Mutating a minibinder against the UPF0125 protein RICGR_0110

The binder covered a surface of strands and loops on RICGR_0110, a UPF0125 protein from Gammaproteobacteria, where aromatic and aliphatic side chains lay among charged ones. All structures and binding outcomes described here were computed, not measured.

Target sequence: MPFFQVDVVFADRSGEKIISILVPPNTCILAAIKLSGILLHFPQIHFKKNKVGIFGKLCTLDTPINAGDRIEIYQPLLIDPKKIRVNRAQKQKTSPYR

Starting binder, 67 residues: PPSLREFLAEMARLLREGRLSARRFRRLLRRFVRRNPSPEVRALARRLERHSPVIAIQIMEGEVARQ

This is the structural model for those sequences.
Amino acid sequence: MPFFQVDVVFADRSGEKIISILVPPNTCILAAIKLSGILLHFPQIHFKKNKVGIFGKLCTLDTPINAGDRIEIYQPLLIDPKKIRVNRAQKQKTSPYR
Amino acid sequence: PPSLREFLAEMARLLREGRLSARRFRRLLRRFVRRNPSPEVRALARRLERHSPVIAIQIMEGEVARQ
Repeated sequence: MPFFQVDVVFADRSGEKIISILVPPNTCILAAIKLSGILLHFPQIHFKKNKVGIFGKLCTLDTPINAGDRIEIYQPLLIDPKKIRVNRAQKQKTSPYR
Repeated sequence: PPSLREFLAEMARLLREGRLSARRFRRLLRRFVRRNPSPEVRALARRLERHSPVIAIQIMEGEVARQ
């Protein structure tokens, strides 16, 4: 079974961090986040406070991931990703400039 | 013309309120870069365009709060 690439992203006041990792088939969001090591870079991340998503859409930690997904960890409070209008392809593997 | 700080604050606000689409945000951002062609503005615009609107809002709010 081939491994595939995903990204994990978190942004705070000092900037954003993107970590690219290879994961096996049937990996979920939580497993990918843990494997990336991003929690070690940002110990303030707690999943009771920080929601997660893919391409601006909220997901649960059990959500299966696909090749090319960018897993996003959102800052807590004050933002409802469901209210934000997104204009994206299902996956960002292709160029948006066509 | 708006300053960078004023532009970012307005874009973040409109995106949060659901009053601005991601596509229209990208167009307004590209126009701002054309009218304000500095290396700092171009670099910030590239960062904002590579992320979803949710992450882009968080980046813009962080930039505004630093002043």

The starting binder met the target mainly through helix 3, helix 4 and the loop joining them. Each variant was compared with the parent sequence, meaning the best design up to that point.

Variant 1. Gln58Tyr, in helix 4, was predicted to be deleterious. The glutamine had rested against target Gln75 and hydrogen-bonded to its backbone. With tyrosine, the binder could not be placed reliably, perhaps because the rigid ring needed more room. The mutation was dropped.

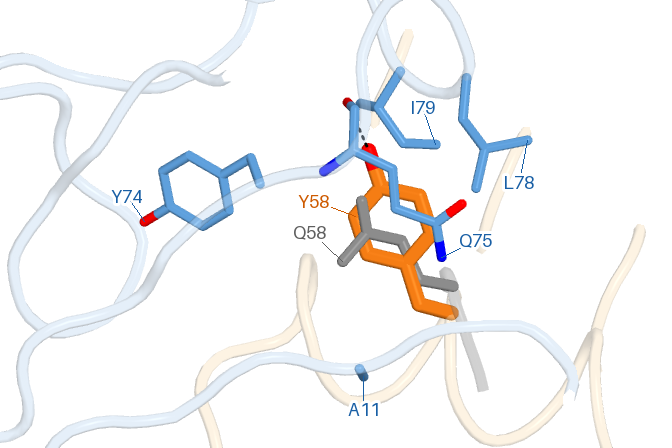
Gln58Tyr near target Tyr74, Gln75 and Leu78, with the old side chain gray, the new one orange and target residues blue. The close-ups each come from a single predicted structure, whose polar contacts are dashed; the description keeps to bonds found in a majority of the models.

Variant 2. Together, Arg47Tyr in helix 3 and Ser52Thr in the following loop were predicted to be strongly deleterious. Arg47 had formed a salt bridge with target Glu16, while Ser52 had touched target Phe55 and hydrogen-bonded to Glu72. No dependable complex emerged. Either the lost charge or threonine's extra methyl group could have been responsible.

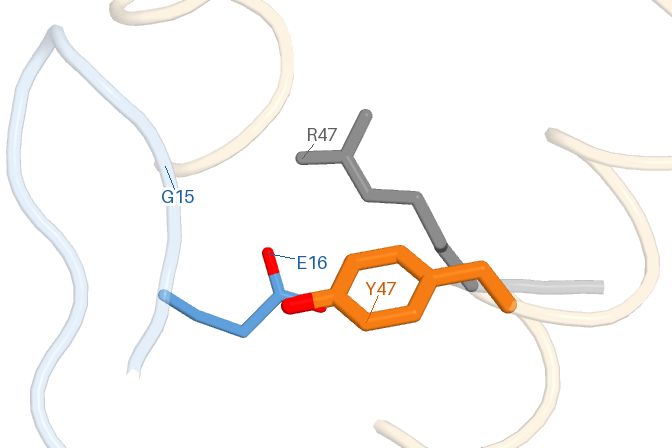
Arg47Tyr, overlaid on the parent's pose, near target Gly15 and Glu16.

Variant 3. The helix 3 mutation Glu49Ala was predicted to be neutral and was not kept. Neither residue touched the target consistently, which probably explained the tolerance. Binder Ala22 lost its contact with target Val86 at no apparent cost.

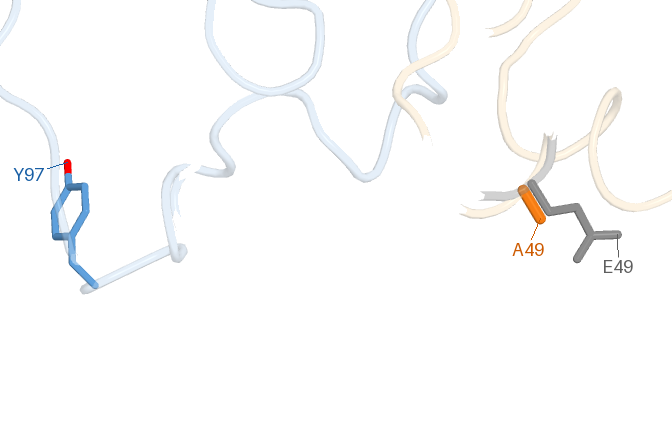
Glu49Ala, shown with target Tyr97.

Variant 4. Pairing Arg47Asp with Val54Ser, in helix 4, was predicted to be deleterious. Val54 had nestled against target Gly56, Tyr74, Ile79 and Ile84. The variant's placement was uncertain, but serine offered less nonpolar surface, and aspartate might have repelled target Glu16 where arginine had attracted it.

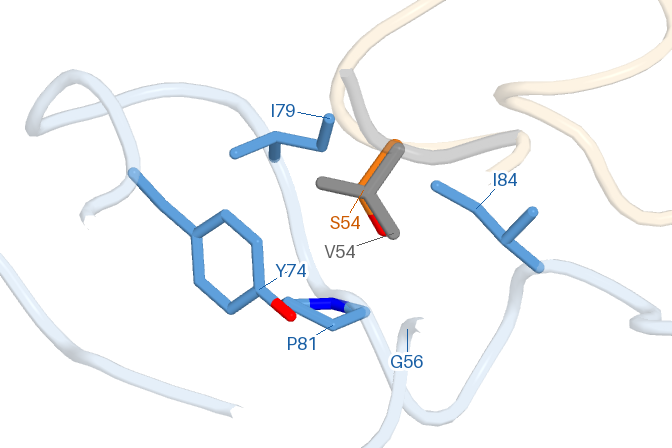
Val54Ser, overlaid on the parent's pose, among target Gly56, Tyr74, Ile79 and Ile84.

Variant 5. Ile55Val, in helix 4, was predicted to be deleterious. The isoleucine had lain across target Val9, Glu72 and Tyr74, and the variant found no convincing binding position. Although only one carbon smaller, valine may have left this patch underfilled.

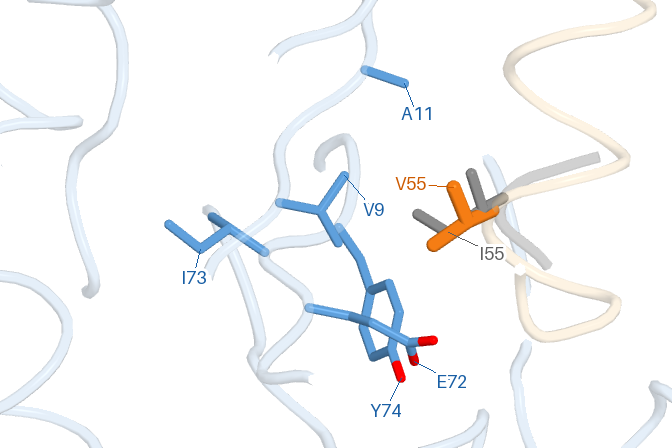
Ile55Val near target Val9, Glu72 and Tyr74.

Variant 6. Arg50Val in helix 3, combined with Ala65Ser in helix 4, was predicted to be neutral. Valine removed a positive charge near target Arg70 but preserved the hydrogen bond to it, which used the binder's backbone. Residue 65 only grazed target Arg13 in either form. Binder Arg16 and Ala22 lost their packing against target Ile79 and Val86, respectively. Neither mutation was kept.

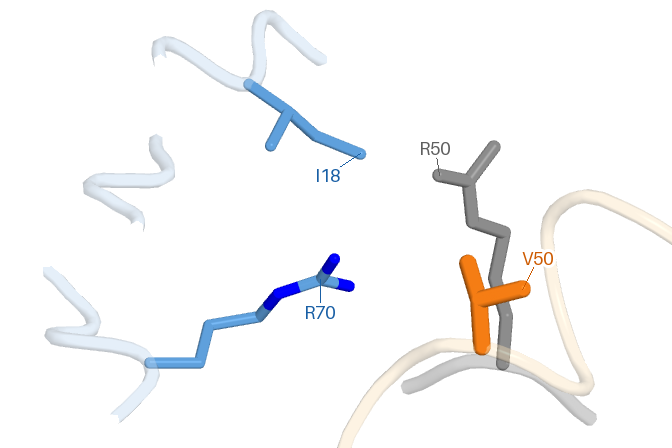
Arg50Val beside target Ile18 and Arg70.

Variant 7. For Gln58Arg, the predicted effect was deleterious. No trustworthy model showed what replaced glutamine's hydrogen bond to target Gln75. Arginine, like tyrosine, may have been too large here. The starting design remained the parent sequence.

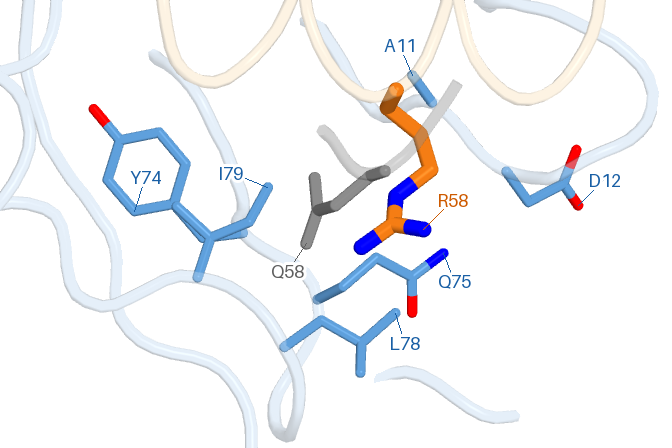
Gln58Arg near target Ala11, Gln75 and Leu78.

Variant 8. Gln58Asn with Gly62Phe, both in helix 4, was predicted to be strongly beneficial. The shorter asparagine retained the hydrogen bond to the backbone of target Gln75. Where glycine had made no lasting contact, phenylalanine lay against target Asp12, Arg13 and Gln75, polar residues whose carbon atoms can support a ring. The binder shifted, separating its Arg16 from target Leu78 and its Ala22 from target Val86. The added packing plausibly helped, although neither mutation was tested alone. Both entered the parent sequence.

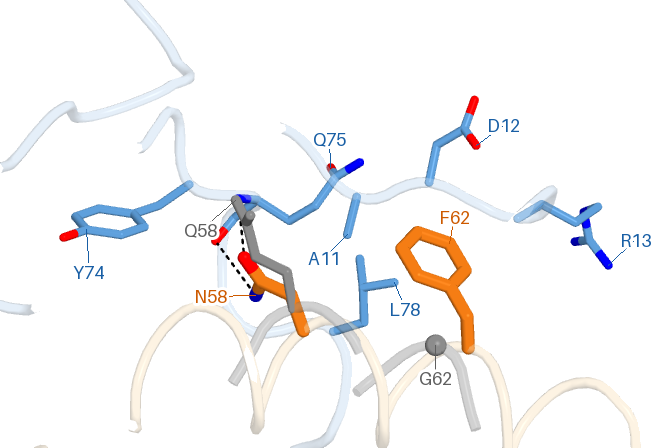
Gln58Asn and Gly62Phe near target Asp12, Arg13 and Gln75, with the old binder overlaid on the new pose.

Variant 9. The combination of Val54Gln and Phe62Arg was predicted to be strongly deleterious. In the parent, Val54 touched target Gly56 and Tyr74, and Phe62 covered target Asp12, Arg13 and Gln75. The variant had no reliable placement. Making both side chains polar may have spoiled their packing, and arginine might also have repelled target Arg13.

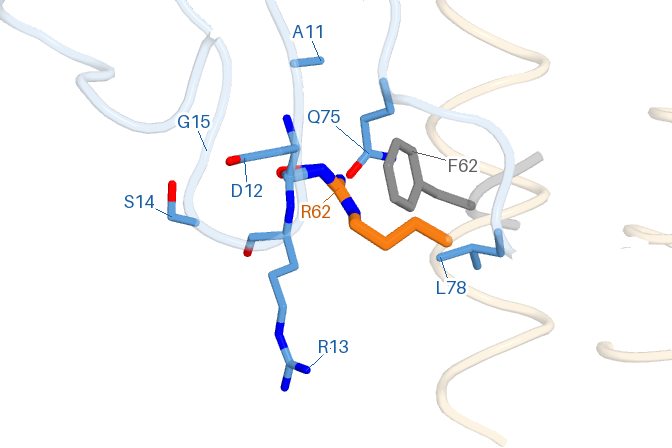
Phe62Arg beside target Asp12, Arg13 and Gln75.

Variant 10. Arg5Val, in helix 1, was predicted to be strongly deleterious. Neither residue held a steady contact with the target, yet the binder moved. Its Phe7, Met11 and Leu28 met target Tyr97, while its Ile59 left target Glu16. Contacts at position 5 did not explain the result.

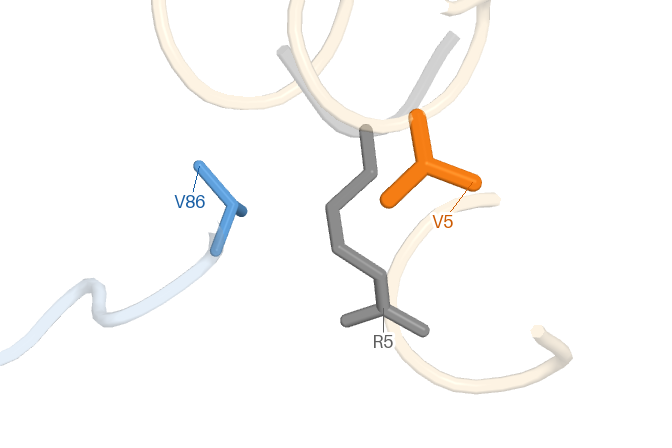
Arg5Val and target Val86, with the old binder overlaid on the new pose.

Variant 11. Asn58Thr was predicted to be neutral. Threonine traded the contacts with target Gln75 for packing against Ala11. As the binder shifted, its Phe7 and Met11 reached target Tyr97, and its Glu10 hydrogen-bonded to target Ser95. These gains may have offset the lost hydrogen bond. Asn58 stayed in the parent sequence.

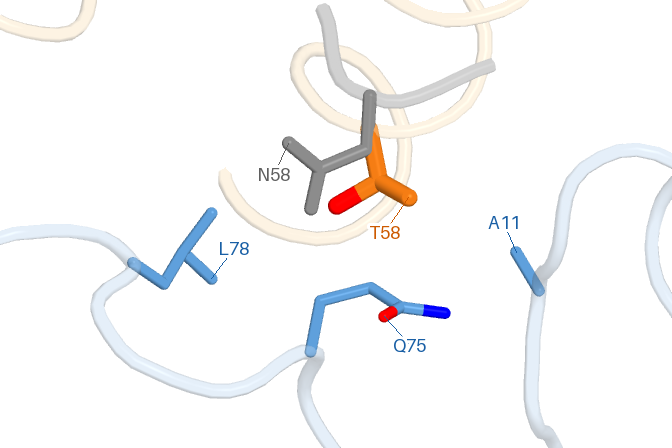
Asn58Thr near target Ala11 and Gln75, with the old binder overlaid on the new pose.

Variant 12. In the loop before helix 4, His51Leu was predicted to be strongly deleterious. Histidine had hydrogen-bonded to target Glu16 and pressed against both it and Ile18. Leucine, whose side chain cannot hydrogen-bond, merely brushed target Ile18 and Arg70. The repositioned binder brought its Ile59 against target Ala11, apparently too little to compensate.

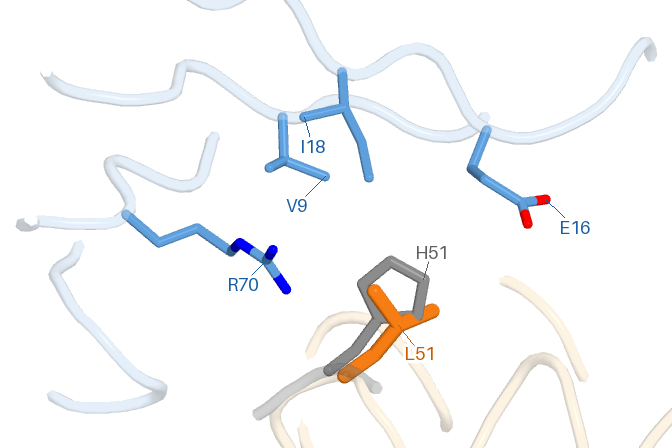
His51Leu near target Glu16, Ile18 and Arg70.

Variant 13. Arg16Phe in helix 1, together with His51Trp, was predicted to be deleterious. Arg16 had no stable contact in this parent, whereas phenylalanine reached target Pro81 in a shifted complex. Tryptophan spread over target Val9, Glu16, Ile18 and Arg70 but lacked histidine's hydrogen bond to Glu16. Alongside the leucine result, this suggested that the bond mattered, though Arg16Phe may have contributed.

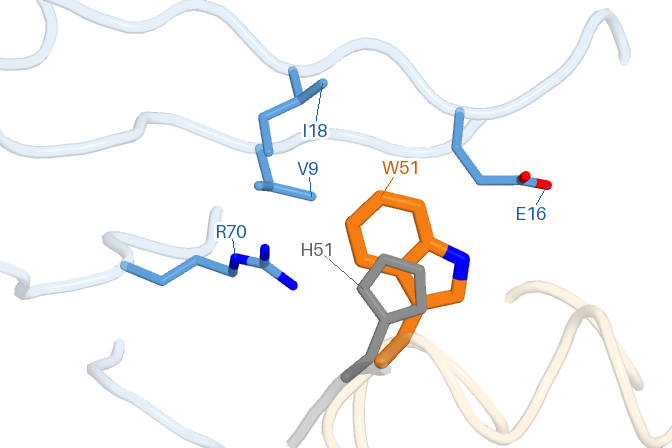
His51Trp among target Val9, Glu16, Ile18 and Arg70.

Variant 14. The prediction for Asn58Arg was strongly deleterious. Asparagine had hydrogen-bonded to the backbone of target Gln75, whereas arginine left the binding position unresolved. This again suggested limited space at position 58.

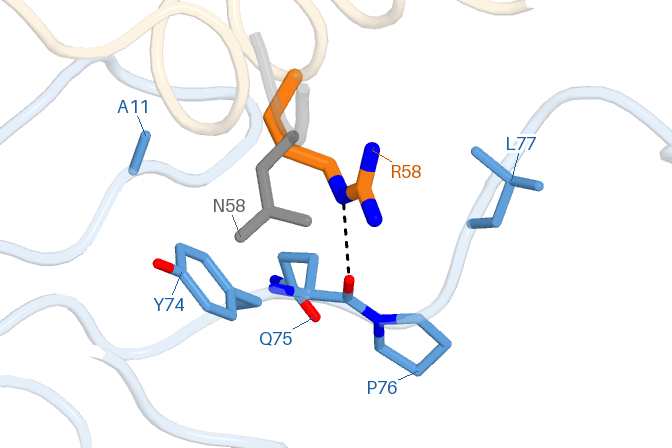
Asn58Arg near target Ala11, Tyr74 and Gln75.

Variant 15. Arg47Trp plus Arg50Phe was predicted to be strongly deleterious. In this parent, both arginines formed salt bridges with target Glu16. The variant gave no well-defined complex, possibly because uncharged rings could not replace that attraction.

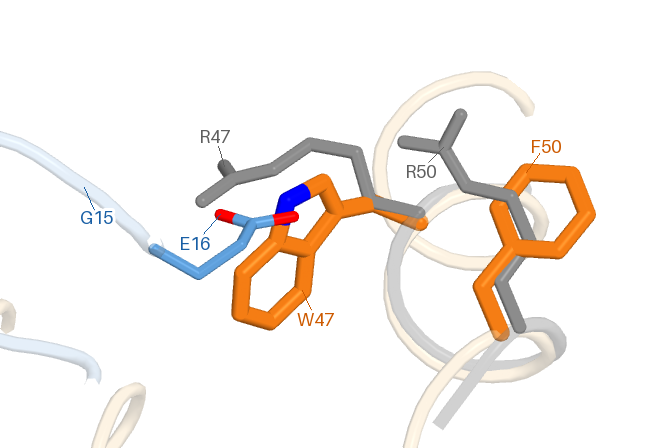
Arg47Trp and Arg50Phe, overlaid on the parent's pose, near target Gly15 and Glu16.

Variant 16. Val54Trp was predicted to be beneficial. Valine had touched target Gly56 and Tyr74, whereas tryptophan contacted Leu58, Tyr74 and Leu77 and hydrogen-bonded to the backbone of Gln75. The binder also shifted, bringing its Leu15 against target Leu77. The indole ring probably suited this site by combining a broad nonpolar face with a hydrogen-bond donor. The mutation joined the parent sequence.

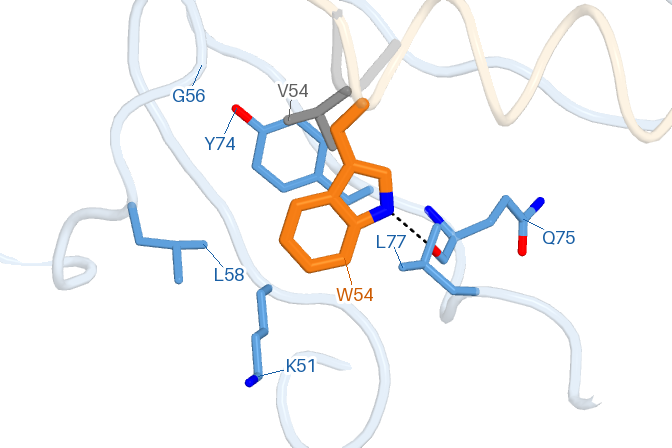
Val54Trp among target Leu58, Tyr74, Gln75 and Leu77.

Variant 17. Combining Trp54Gln with Ile55Val was predicted to be strongly deleterious. Of tryptophan's partners, glutamine retained only target Tyr74, while valine lost isoleucine's contact with target Val9. The binder moved, and its Leu15 and Arg16 left target Leu77. Both smaller side chains probably thinned the packing, but their effects could not be separated.

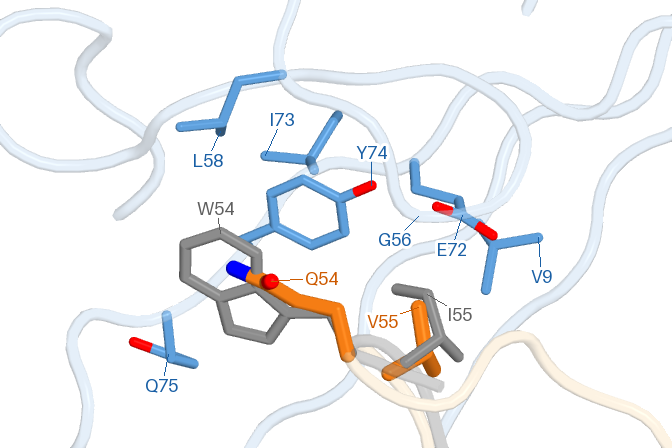
Trp54Gln and Ile55Val near target Val9, Leu58, Glu72 and Tyr74.

Variant 18. Arg47Lys with Ser52Leu was predicted to be strongly deleterious. Lysine preserved the salt bridge with target Glu16. Leucine touched target Phe55 and Glu72 but lost serine's hydrogen bond to the latter, and binder Glu61 gained contact with target Leu77. Crowding a carboxylate with a nonpolar group was a plausible cost, though a contribution from lysine could not be excluded. Neither mutation was kept.

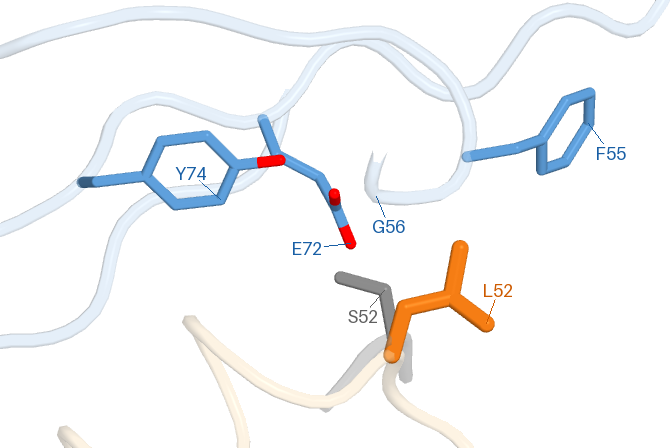
Ser52Leu beside target Phe55 and Glu72.

The best design was variant 16, which carried Val54Trp, Gln58Asn and Gly62Phe. It was predicted to be far better than the starting binder, and its interface was modelled with confidence.

Final sequence: PPSLREFLAEMARLLREGRLSARRFRRLLRRFVRRNPSPEVRALARRLERHSPWIAINIMEFEVARQ

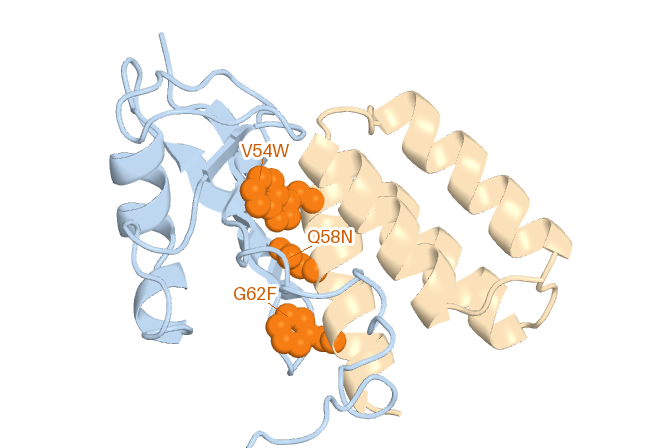
The final complex, with the target pale blue, the binder pale orange and side chains that differ from the start as orange spheres.

The predictions favored a binder with substantial hydrophobic side chains along helix 4. Tryptophan at 54 covered target Leu58, Tyr74 and Leu77, and isoleucine at 55 reached target Val9. Phenylalanine at 62, introduced together with Asn58, lay over target Asp12, Arg13 and Gln75. Position 58 suited a modest polar residue such as asparagine or threonine.

Beside this packing, the predictions favored polar partners for the target's glutamates: binder Arg47 and His51 for Glu16, and binder Ser52 for Glu72, although the evidence at 47 and 52 came only from paired mutations. They disfavored bulky residues at 58, valine at 55, loss of the hydrogen bond at 51, combinations that put serine or glutamine at 54, and, for unclear reasons, valine at 5. Binder positions 49, 50 and 65 tolerated alanine, valine and serine, respectively, without predicted gain.